# An antibody Fv against a flatworm replication factor C domain

The surface covered by this antibody fragment comprised parts of two helices, the loop leaving one of them and a stretch near the amino terminus. It belonged to a replication factor C C-terminal domain-containing protein from Platyhelminthes, and it mixed basic, polar and hydrophobic side chains. All structures and binding effects described here were computed, and none was measured.

Target sequence: MVTSENVFKVCDEPHPMLVKQLLDECVKGQLSAAHKILRHLWTLGYSAEDILSILFRVLKNHPMEEYIKLEFLREVGLVHLRVAEGLGTHLQLAGLVARLCKVVLPGSAV

Starting Fv: VH: QVQLQQSDAELVKPGASVKISCKASGYTFTSYEMHWAKQKPEQGLEWIGYIDPSSGGTKYNEKFKGKATLTADKSSSTAYMQLNSLTSEDSAVYFCKRNPLAHWGQGTTLTVSS VL: DIQMTQSPASLSVSVGETVTITCRASENIDDFLAWYQQKQGKSPQLLVYAASFLADGVPSRFSGSGSGTQYSLKINSLQSEDFGSYYCQHYYRLPYTFGGGTRLEIK

In silico complex, binder last:
């Protein structure tokens, strides 16, 4: 069997680094920068389920403080459930990013 | 694997209408926008518009309003673009694509000749 | 509408050379820029998105850079399969528009 060589693959999943950058901006509390990255993912045409699945996978392995990671995992899981129930997916993702940034704001890490 | 199979090349007379099809496979058709682009000979890519197959909602480049009509059939996972009142300026290769950027169909060549 | 000015329109180079193609937007597009490669008779293939991210399977000799209104595609150490046409496109807001293209030919 002859193996394939360097054949261009079409992007079916978001680039992991773009998703890692999204998380990094959320950890910094940089809401505007995080929303810009989310908009990139939207305009690339990824579904809300694809974005959430990749986000969850990257988040599990992303280096961050354990408290923050647990809060982020909780928020992503809640939004994933709402999207699976068919609720307004675009608005849910925007709200998710806002809530993730809020977790890290001074005086909100309760 | 995502595949977009477009209908065969068309040769039509000025003033006619044509309907180009784009059959999707390898993904959930209703989860992604279907975009369309026009490429004239020697280059010149233009974005035409998109349809959201789940709702039927559309957005058009103003240049193509009244020229192009986008529809989708969920049951056959097929998107359509109808072009009306054809002129020689409409002769081009037309592509469907899943997303604004990636997963392009193979293209459908339209020739409008008198 | 945001206009994309792409240069050069054509370029004749040898295998192994390095080339840079540029694209200027008429207003800030905030890294919402893609690059495509198109071979004769084929559909465009995505090379770069978000100004600097390589699409899956794209060789690392390709790189995108820039910000604001100025963007570049760099191809290091050209290979024979790299000849063809290249297009930029912004996707900052509707309508999405393309640059005029760059035809890269073997010298």
């Amino acid at each position: 069997m002859v193996t394939s060589e360097n054949v261009f693959k079409v992007c079916d999943e978001p680039h992991p680094m773009l998703v890692k950058q999204l998380l990094d901006e959320c950890v910094k509390g940089q809401l505007s920068a995080a929303h810009k990255i989310l908009r990139h993912l939207w305009t690339l045409g990824y579904s809300a389920e694809d974005i959430l699945s990749i986000l969850f996978r990257v988040l599990k392995n992303h280096p961050m403080e354990e408290y923050i990671k647990l809060e982020f995992l909780r928020e992503v899981g809640l939004v994933h459930l709402r999207v699976a129930e068919g609720l307004g997916t675009h608005l849910q993702l925007a709200g998710l990013v806002a809530r993730l940034c809020k977790v890290v704001l001074p005086g909100s890490a309760v | 694997q995502v595949q977009l199979q477009q209908s065969d090349a068309e040769l039509v007379k000025p003033g006619a209408s044509v309907k180009i099809s784009c059959k999707a496979s390898g993904y959930t058709f209703t989860s992604y926008e279907m975009h369309w682009a026009k490429q004239k000979p020697e280059q010149g890519l233009e974005w035409i518009g998109y349809i959201d197959p789940s709702s039927g909602g559309t957005k058009y480049n103003e240049k193509f309003k009244g020229k192009a009509t986008l529809t989708a059939d969920k049951s056959s996972s097929t998107a359509y673009m109808q072009l009306n009142s054809l002129t020689s300026e409409d002769s081009a290769v037309y592509f469907c694509k899943r997303n604004p950027l990636a997963h392009w169909g193979q293209g459908t060549t339209l020739t409008v000749s008198s | 509408d945001i206009q994309m000015t792409q240069s050069p329109a054509s370029l004749s180079v040898s295998v192994g050379e390095t080339v840079t193609i540029t694209c200027r937007a008429s207003e800030n597009i905030d890294d919402f820029l893609a690059w495509y490669q198109q071979k004769q008779g084929k559909s465009p293939q995505l090379l770069v998105y978000a100004a600097s991210f390589l699409a899956d399977g794209v060789p690392s000799r390709f790189s995108g850079s820039g910000s604001g209104t100025q963007y570049s595609l760099k191809i290091n150490s050209l290979q024979s399969e790299d000849f063809g046409s290249y297009y930029c496109q912004h996707y900052y807001r509707l309508p999405y528009t393309f640059g005029g293209g760059t035809r890269l030919e073997i010298k």

Numbering is sequential along each chain and follows no antibody scheme. Binder residues carry the prefix VH or VL; all others are the target's.

In the starting model, VL Phe32 lay against Lys36, Arg39 and His40 of one helix, while VL Phe53 covered His15, Met17, Leu18 and Gln21 at the start of the other. CDR-H3 met Thr43, Leu44 and Gly45, where the first helix turned into a loop. Each step was compared with the incumbent, the best design up to that point.

## Around Leu44 and the amino-terminal stretch

The first step, VH P100E/VL F32W, was predicted to be harmful. VH Pro100 had rested on Thr43 and Leu44, and VL Phe32 on the adjoining helix face. The variant could not be placed reliably on the target, so no new contacts could be read, and neither the added charge nor the larger ring could be singled out.

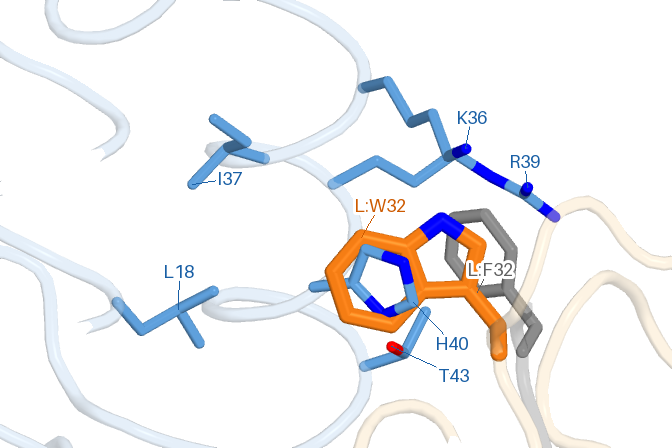
VL F32W overlaid on the earlier pose near Lys36, Arg39 and His40, with the old side chain gray, the new one orange and target residues blue. Only one of the repeated predictions is pictured each time, with dashes for its possible hydrogen bonds; a bond that most other predictions lack is treated as absent in the text.

VL Y49R was also predicted to be harmful. This framework tyrosine had lain against His15 and Leu44, and again the variant gave no dependable model of the complex. A flexible, charged arginine was probably a poor substitute for a ring beside leucine.

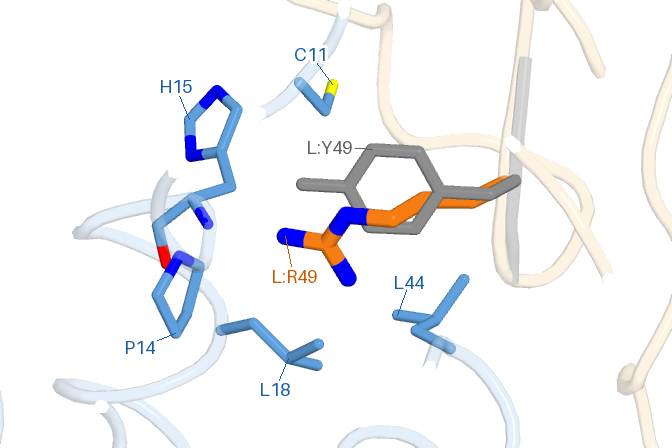
VL Y49R overlaid on the earlier pose, beside His15, Leu18 and Leu44.

VH P100A/VL D56N was predicted to be helpful and became the incumbent. Where proline had made packing contacts, VH Ala100 formed a main-chain hydrogen bond with the backbone of Thr43. VL Asn56 bonded to the backbone of Glu13, replacing the aspartate's contacts with Lys9. Elsewhere, VH Glu33 reached Trp42 and VH His103 left Val10. Removing proline frees a backbone NH and loosens a loop, which may have mattered, but the two mutations were not tested separately.

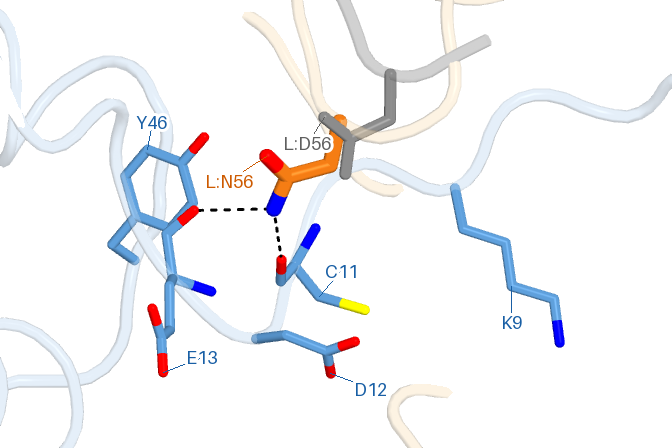
VL D56N with Lys9, Asp12 and Glu13 of the target.

## The light-chain loops over Arg39 and His40

For VL Y96P, the predicted effect was harmful. The tyrosine had only grazed Arg39, proline made no lasting contact, and VL Phe53 lost Met17. So faint an original contact explained little; proline may have altered the shape of CDR-L3.

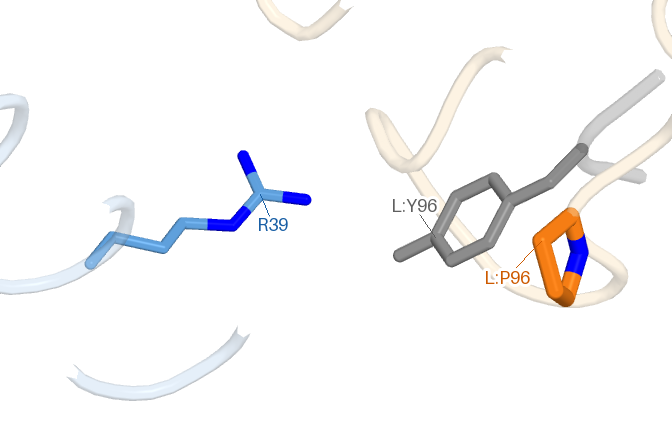
VL Y96P beside the target's Arg39.

VL Y91D was likewise computed to be harmful. The tyrosine had pressed against His40 and Thr43, hydrogen-bonded to His40 and used its backbone to bond to Arg39. Aspartate offered only a hydrogen bond to Thr43, the binder shifted, and VH Glu33 left Trp42. A short carboxylate apparently could not replace a ring that supplied both packing and a polar tip.

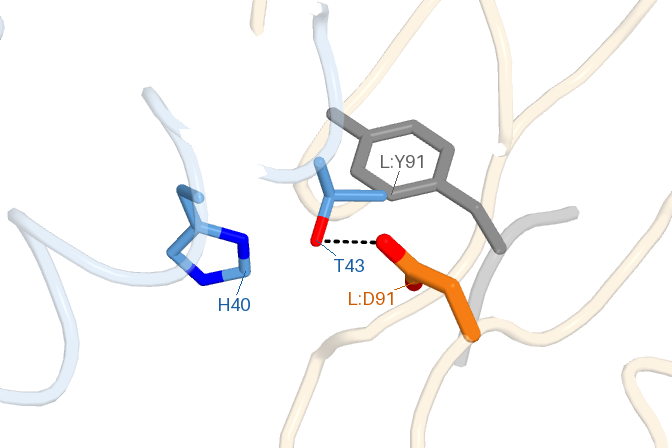
VL Y91D with the target's His40 and Thr43.

The conservative mutation VL F32Y was predicted to be harmful. Tyrosine covered Lys36, Arg39 and His40 just as phenylalanine had, and VH Ala100 gained packing against Thr43. These contacts did not account for the result.

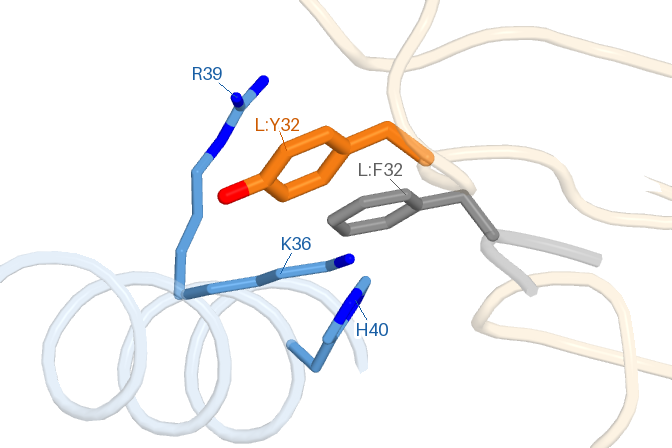
VL F32Y against Lys36, Arg39 and His40.

## CDR-H3 and CDR-L2 at the helix ends

VH A102L was predicted to be helpful and was carried forward. Alanine had scarcely reached Val10 and Leu44, whereas leucine settled against Tyr46 and made a backbone-to-backbone hydrogen bond with Leu44. VH Tyr32 gained a bond to the backbone of Ala48, although VH Glu33 lost Trp42. The longer hydrophobic side chain plausibly anchored the loop where its main chain could meet the target's.

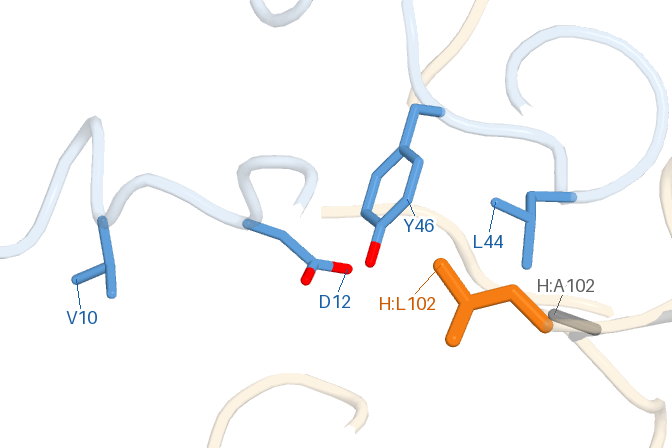
VH A102L among Val10, Asp12, Leu44 and Tyr46.

On this new incumbent, VL F53I was predicted to be harmful. Phenylalanine had spanned His15, Met17 and Leu18, but isoleucine merely brushed Leu18. VL Tyr49 lost its hydrogen bond to the His15 backbone, and a new salt bridge between VH Arg98 and Asp12 did not make up the difference. The patch seemed to need the reach and flat face of a ring as well as hydrophobicity.

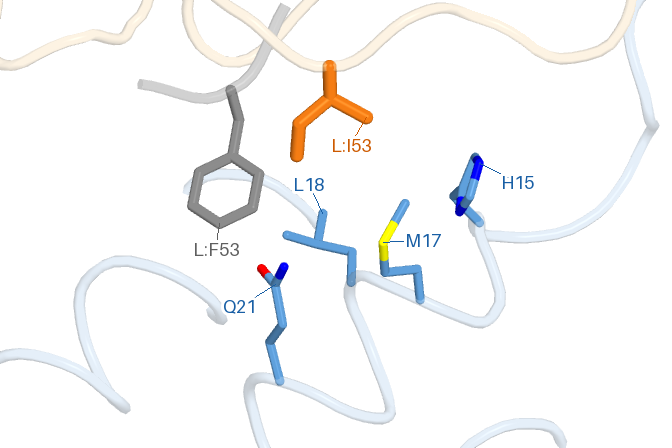
VL F53I facing His15, Met17, Leu18 and Gln21.

The pair VL F32Y/L54W also came out as harmful in the prediction. VL Tyr32 kept the phenylalanine's partners, and VL Trp54, like the leucine before it, hardly met His15. The contacts offered no explanation. VL F32Y had already fared badly alone, so the tryptophan's own effect remained unknown.

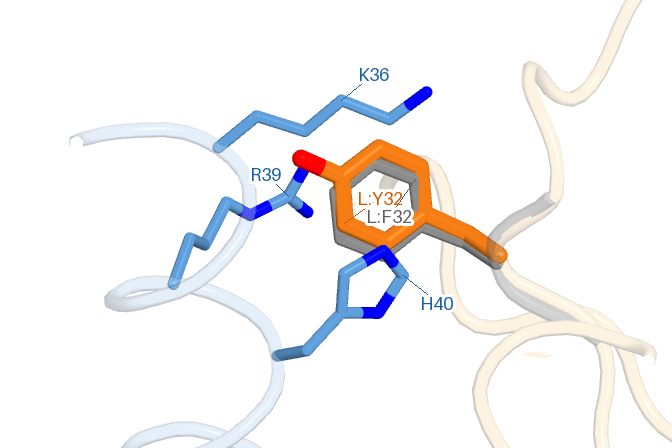
VL F32Y near Lys36, Arg39 and His40, with the old binder overlaid on the new pose.

VH L101A was predicted to be very helpful, and the variant took over as incumbent. Leucine had leaned on Thr43 and Leu44; alanine still touched Leu44 and added a hydrogen bond between their backbones. VH Ala100 now packed against Thr43, and VH Leu102 against Asp12 and Gly45. In exchange, VH Asn99 lost its packing with Trp42, and VL Tyr91 its backbone bond to Arg39. Trimming the side chain probably let the whole loop sit closer around the helix end, where carbonyl groups typically lack partners within the helix.

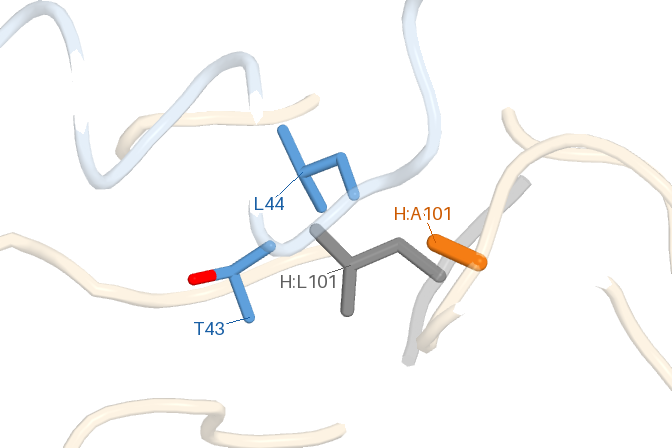
VH L101A beside Thr43 and Leu44.

VH S31G/VL F53Y was predicted to be harmless but brought no gain, so the incumbent stayed. The serine had only skimmed Trp42 and Thr89, while glycine bonded to Thr89 through its backbone. VL Tyr53 kept His15 and Leu18, gave up Met17 and hydrogen-bonded to Gln21.

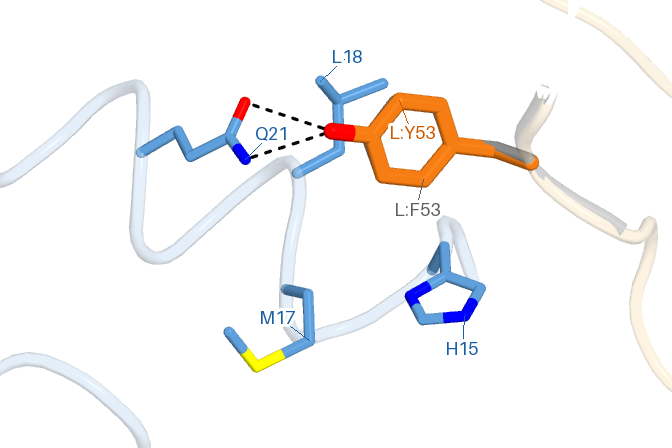
VL F53Y with His15, Met17, Leu18 and Gln21.

Alone, VL F53Y was again predicted to be harmless, and it was not adopted. This time the ring retained His15, Met17 and Leu18 while bonding to Gln21. Set beside the isoleucine result, this suggested that the ring was what mattered. An extra hydrogen bond often earns little when both partners must give up water to form it.

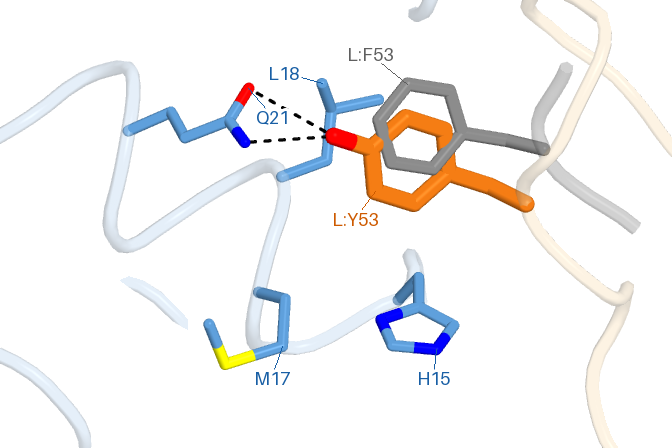
The single mutation VL F53Y amid His15, Met17, Leu18 and Gln21.

## The surface from Lys36 to Ala48

VL Y49W was predicted to be severely harmful. In the incumbent, tyrosine lay against Leu18, Leu44 and Tyr46 and bonded to the backbone of His15. Tryptophan touched Leu18, His40, Leu41 and Leu44 but lacked that bond. VL Phe53 lost His15 and Met17, and VH Tyr32 lost Ser47. New hydrogen bonds from VH Ser31 to Gly86 and Thr89, and from VH Arg98 to Ser47, did not compensate. The larger ring seemed to fit badly between the helices, disturbing contacts on both binder chains.

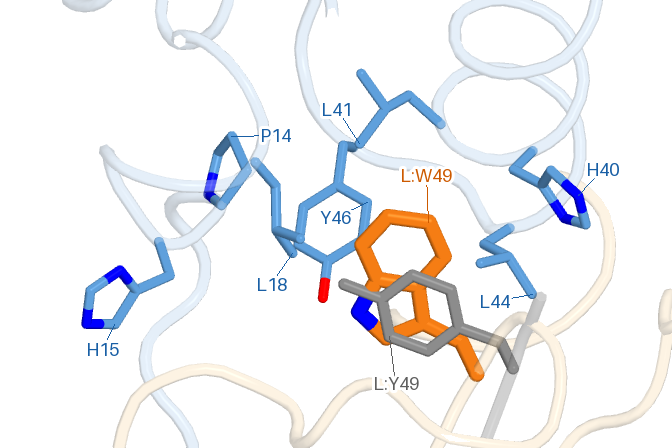
VL Y49W among His15, Leu18, His40, Leu41, Leu44 and Tyr46.

The predicted effect of VL F32N/Y92D was harmless, leaving the incumbent in place. Asparagine traded the ring's packing along the helix for hydrogen bonds to Arg39 and His40. VL Asp92 preserved the backbone bond that tyrosine had made to Arg39, and VL Tyr91 regained its own. Polar contacts could apparently stand in for aromatic ones on this basic patch, at least with an acidic residue nearby.

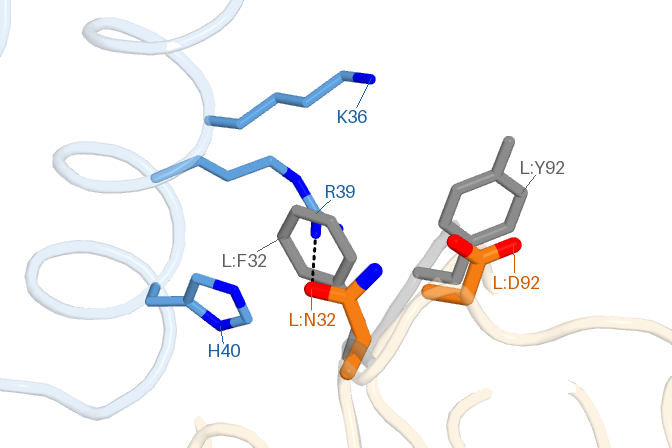
VL F32N/Y92D facing Lys36, Arg39 and His40.

VH N99G/VL D31T, too, was computed to be harmless and was not kept. VH Asn99 had bonded to the Trp42 backbone and rested on Gly45, whereas glycine made only glancing contact with Thr43, Leu44 and Gly45. VL Thr31 stayed at the fringe near His40, much like the aspartate. The contacts did not show why losing the asparagine's bond cost so little.

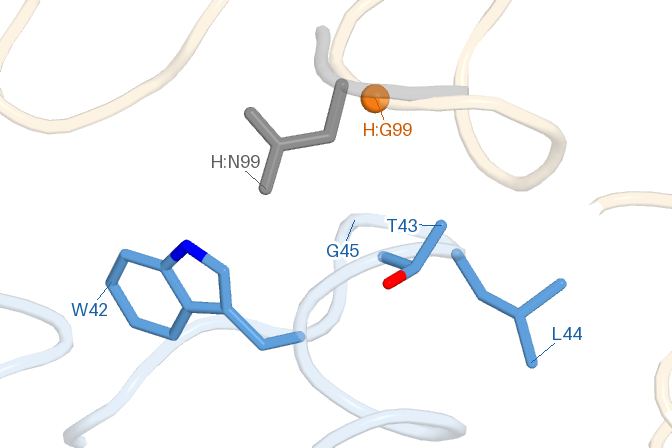
VH N99G beside Trp42, Thr43, Leu44 and Gly45.

VH Y32F/VL F32Q was predicted to be harmful. VH Phe32 kept Trp42 and Ser47 and added Gly45 and Tyr46, but lacked the tyrosine's bond to the Ala48 backbone. VL Gln32 retained only a faint contact with His40. Although VH Asn99 regained packing with Trp42, VL Tyr49 lost Leu18, VL Ala50 lost His40 and VL Tyr92 lost its bond to Arg39. Either mutation, or both, could have been responsible.

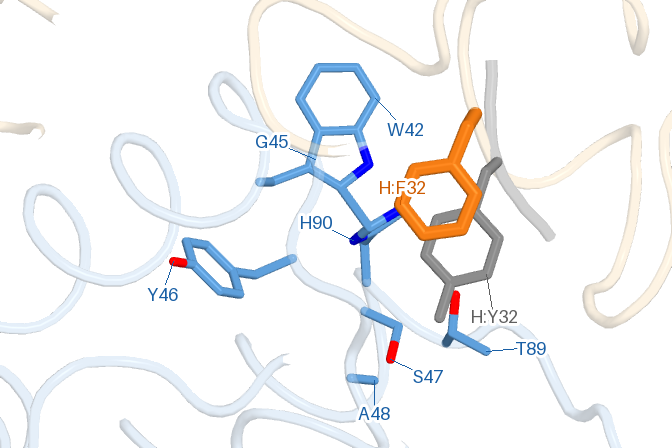
VH Y32F with Trp42, Gly45, Tyr46, Ser47 and Ala48.

For VL Y91W, the predicted effect was strongly harmful. Tyrosine had hydrogen-bonded to His40 and nestled against His40, Thr43 and Leu44; tryptophan kept only Thr43. Packing was also lost between VH Asn99 and Gly45, VH Ala100 and Thr43, and VL Tyr49 and Leu18. With both a smaller and a larger replacement faring badly, the site appeared closely matched to tyrosine.

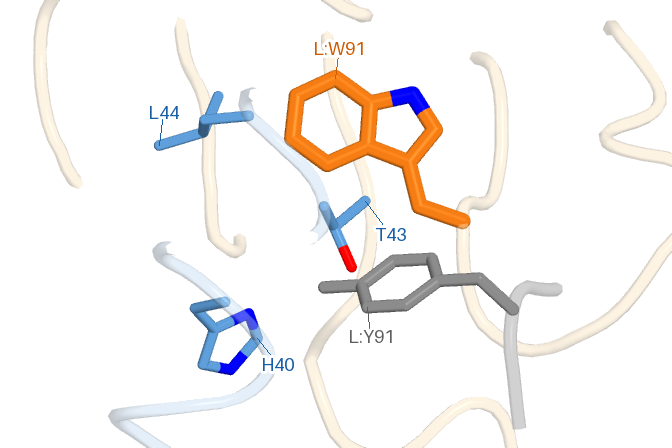
VL Y91W against His40, Thr43 and Leu44.

## The interface as a whole

The best design carried VH P100A/L101A/A102L and VL D56N. It was predicted to be far better than the starting Fv, and its interface was modelled with confidence.

Its sequence: VH: QVQLQQSDAELVKPGASVKISCKASGYTFTSYEMHWAKQKPEQGLEWIGYIDPSSGGTKYNEKFKGKATLTADKSSSTAYMQLNSLTSEDSAVYFCKRNAALHWGQGTTLTVSS VL: DIQMTQSPASLSVSVGETVTITCRASENIDDFLAWYQQKQGKSPQLLVYAASFLANGVPSRFSGSGSGTQYSLKINSLQSEDFGSYYCQHYYRLPYTFGGGTRLEIK

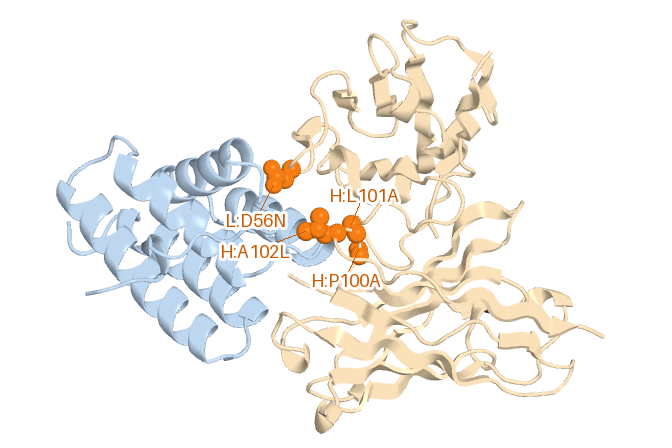
The whole final complex, with the target pale blue, the binder pale orange and the side chains that differ from the start as orange spheres.

Above all, the predictions favored a CDR-H3 whose main chain could hydrogen-bond to the helix end at Thr43 and Leu44. That arrangement had small residues at VH 100 and 101, followed by a larger hydrophobic one at VH 102 reaching Tyr46. VH Ala101 and VH Leu102 were each supported by a single mutation. VH Ala100 arrived together with VL Asn56, so its share remained uncertain.

Around that loop, they favored tyrosine at VL 49 and VL 91, each combining packing with a hydrogen bond, and either phenylalanine or tyrosine at VL 53 over His15, Met17 and Leu18. The basic patch accepted phenylalanine at VL 32, or asparagine together with VL Asp92. Tyrosine at VH 32 seemed worth keeping for its bond to Ala48, though it was never changed alone.

The predictions argued against tryptophan or the charged residues tried at VL 49 and VL 91, isoleucine at VL 53, proline at VL 96 and tyrosine at VL 32. Added bulk or an extra peripheral hydrogen bond was no assurance of progress, and the largest predicted gain came from shortening a side chain where the two backbones could meet.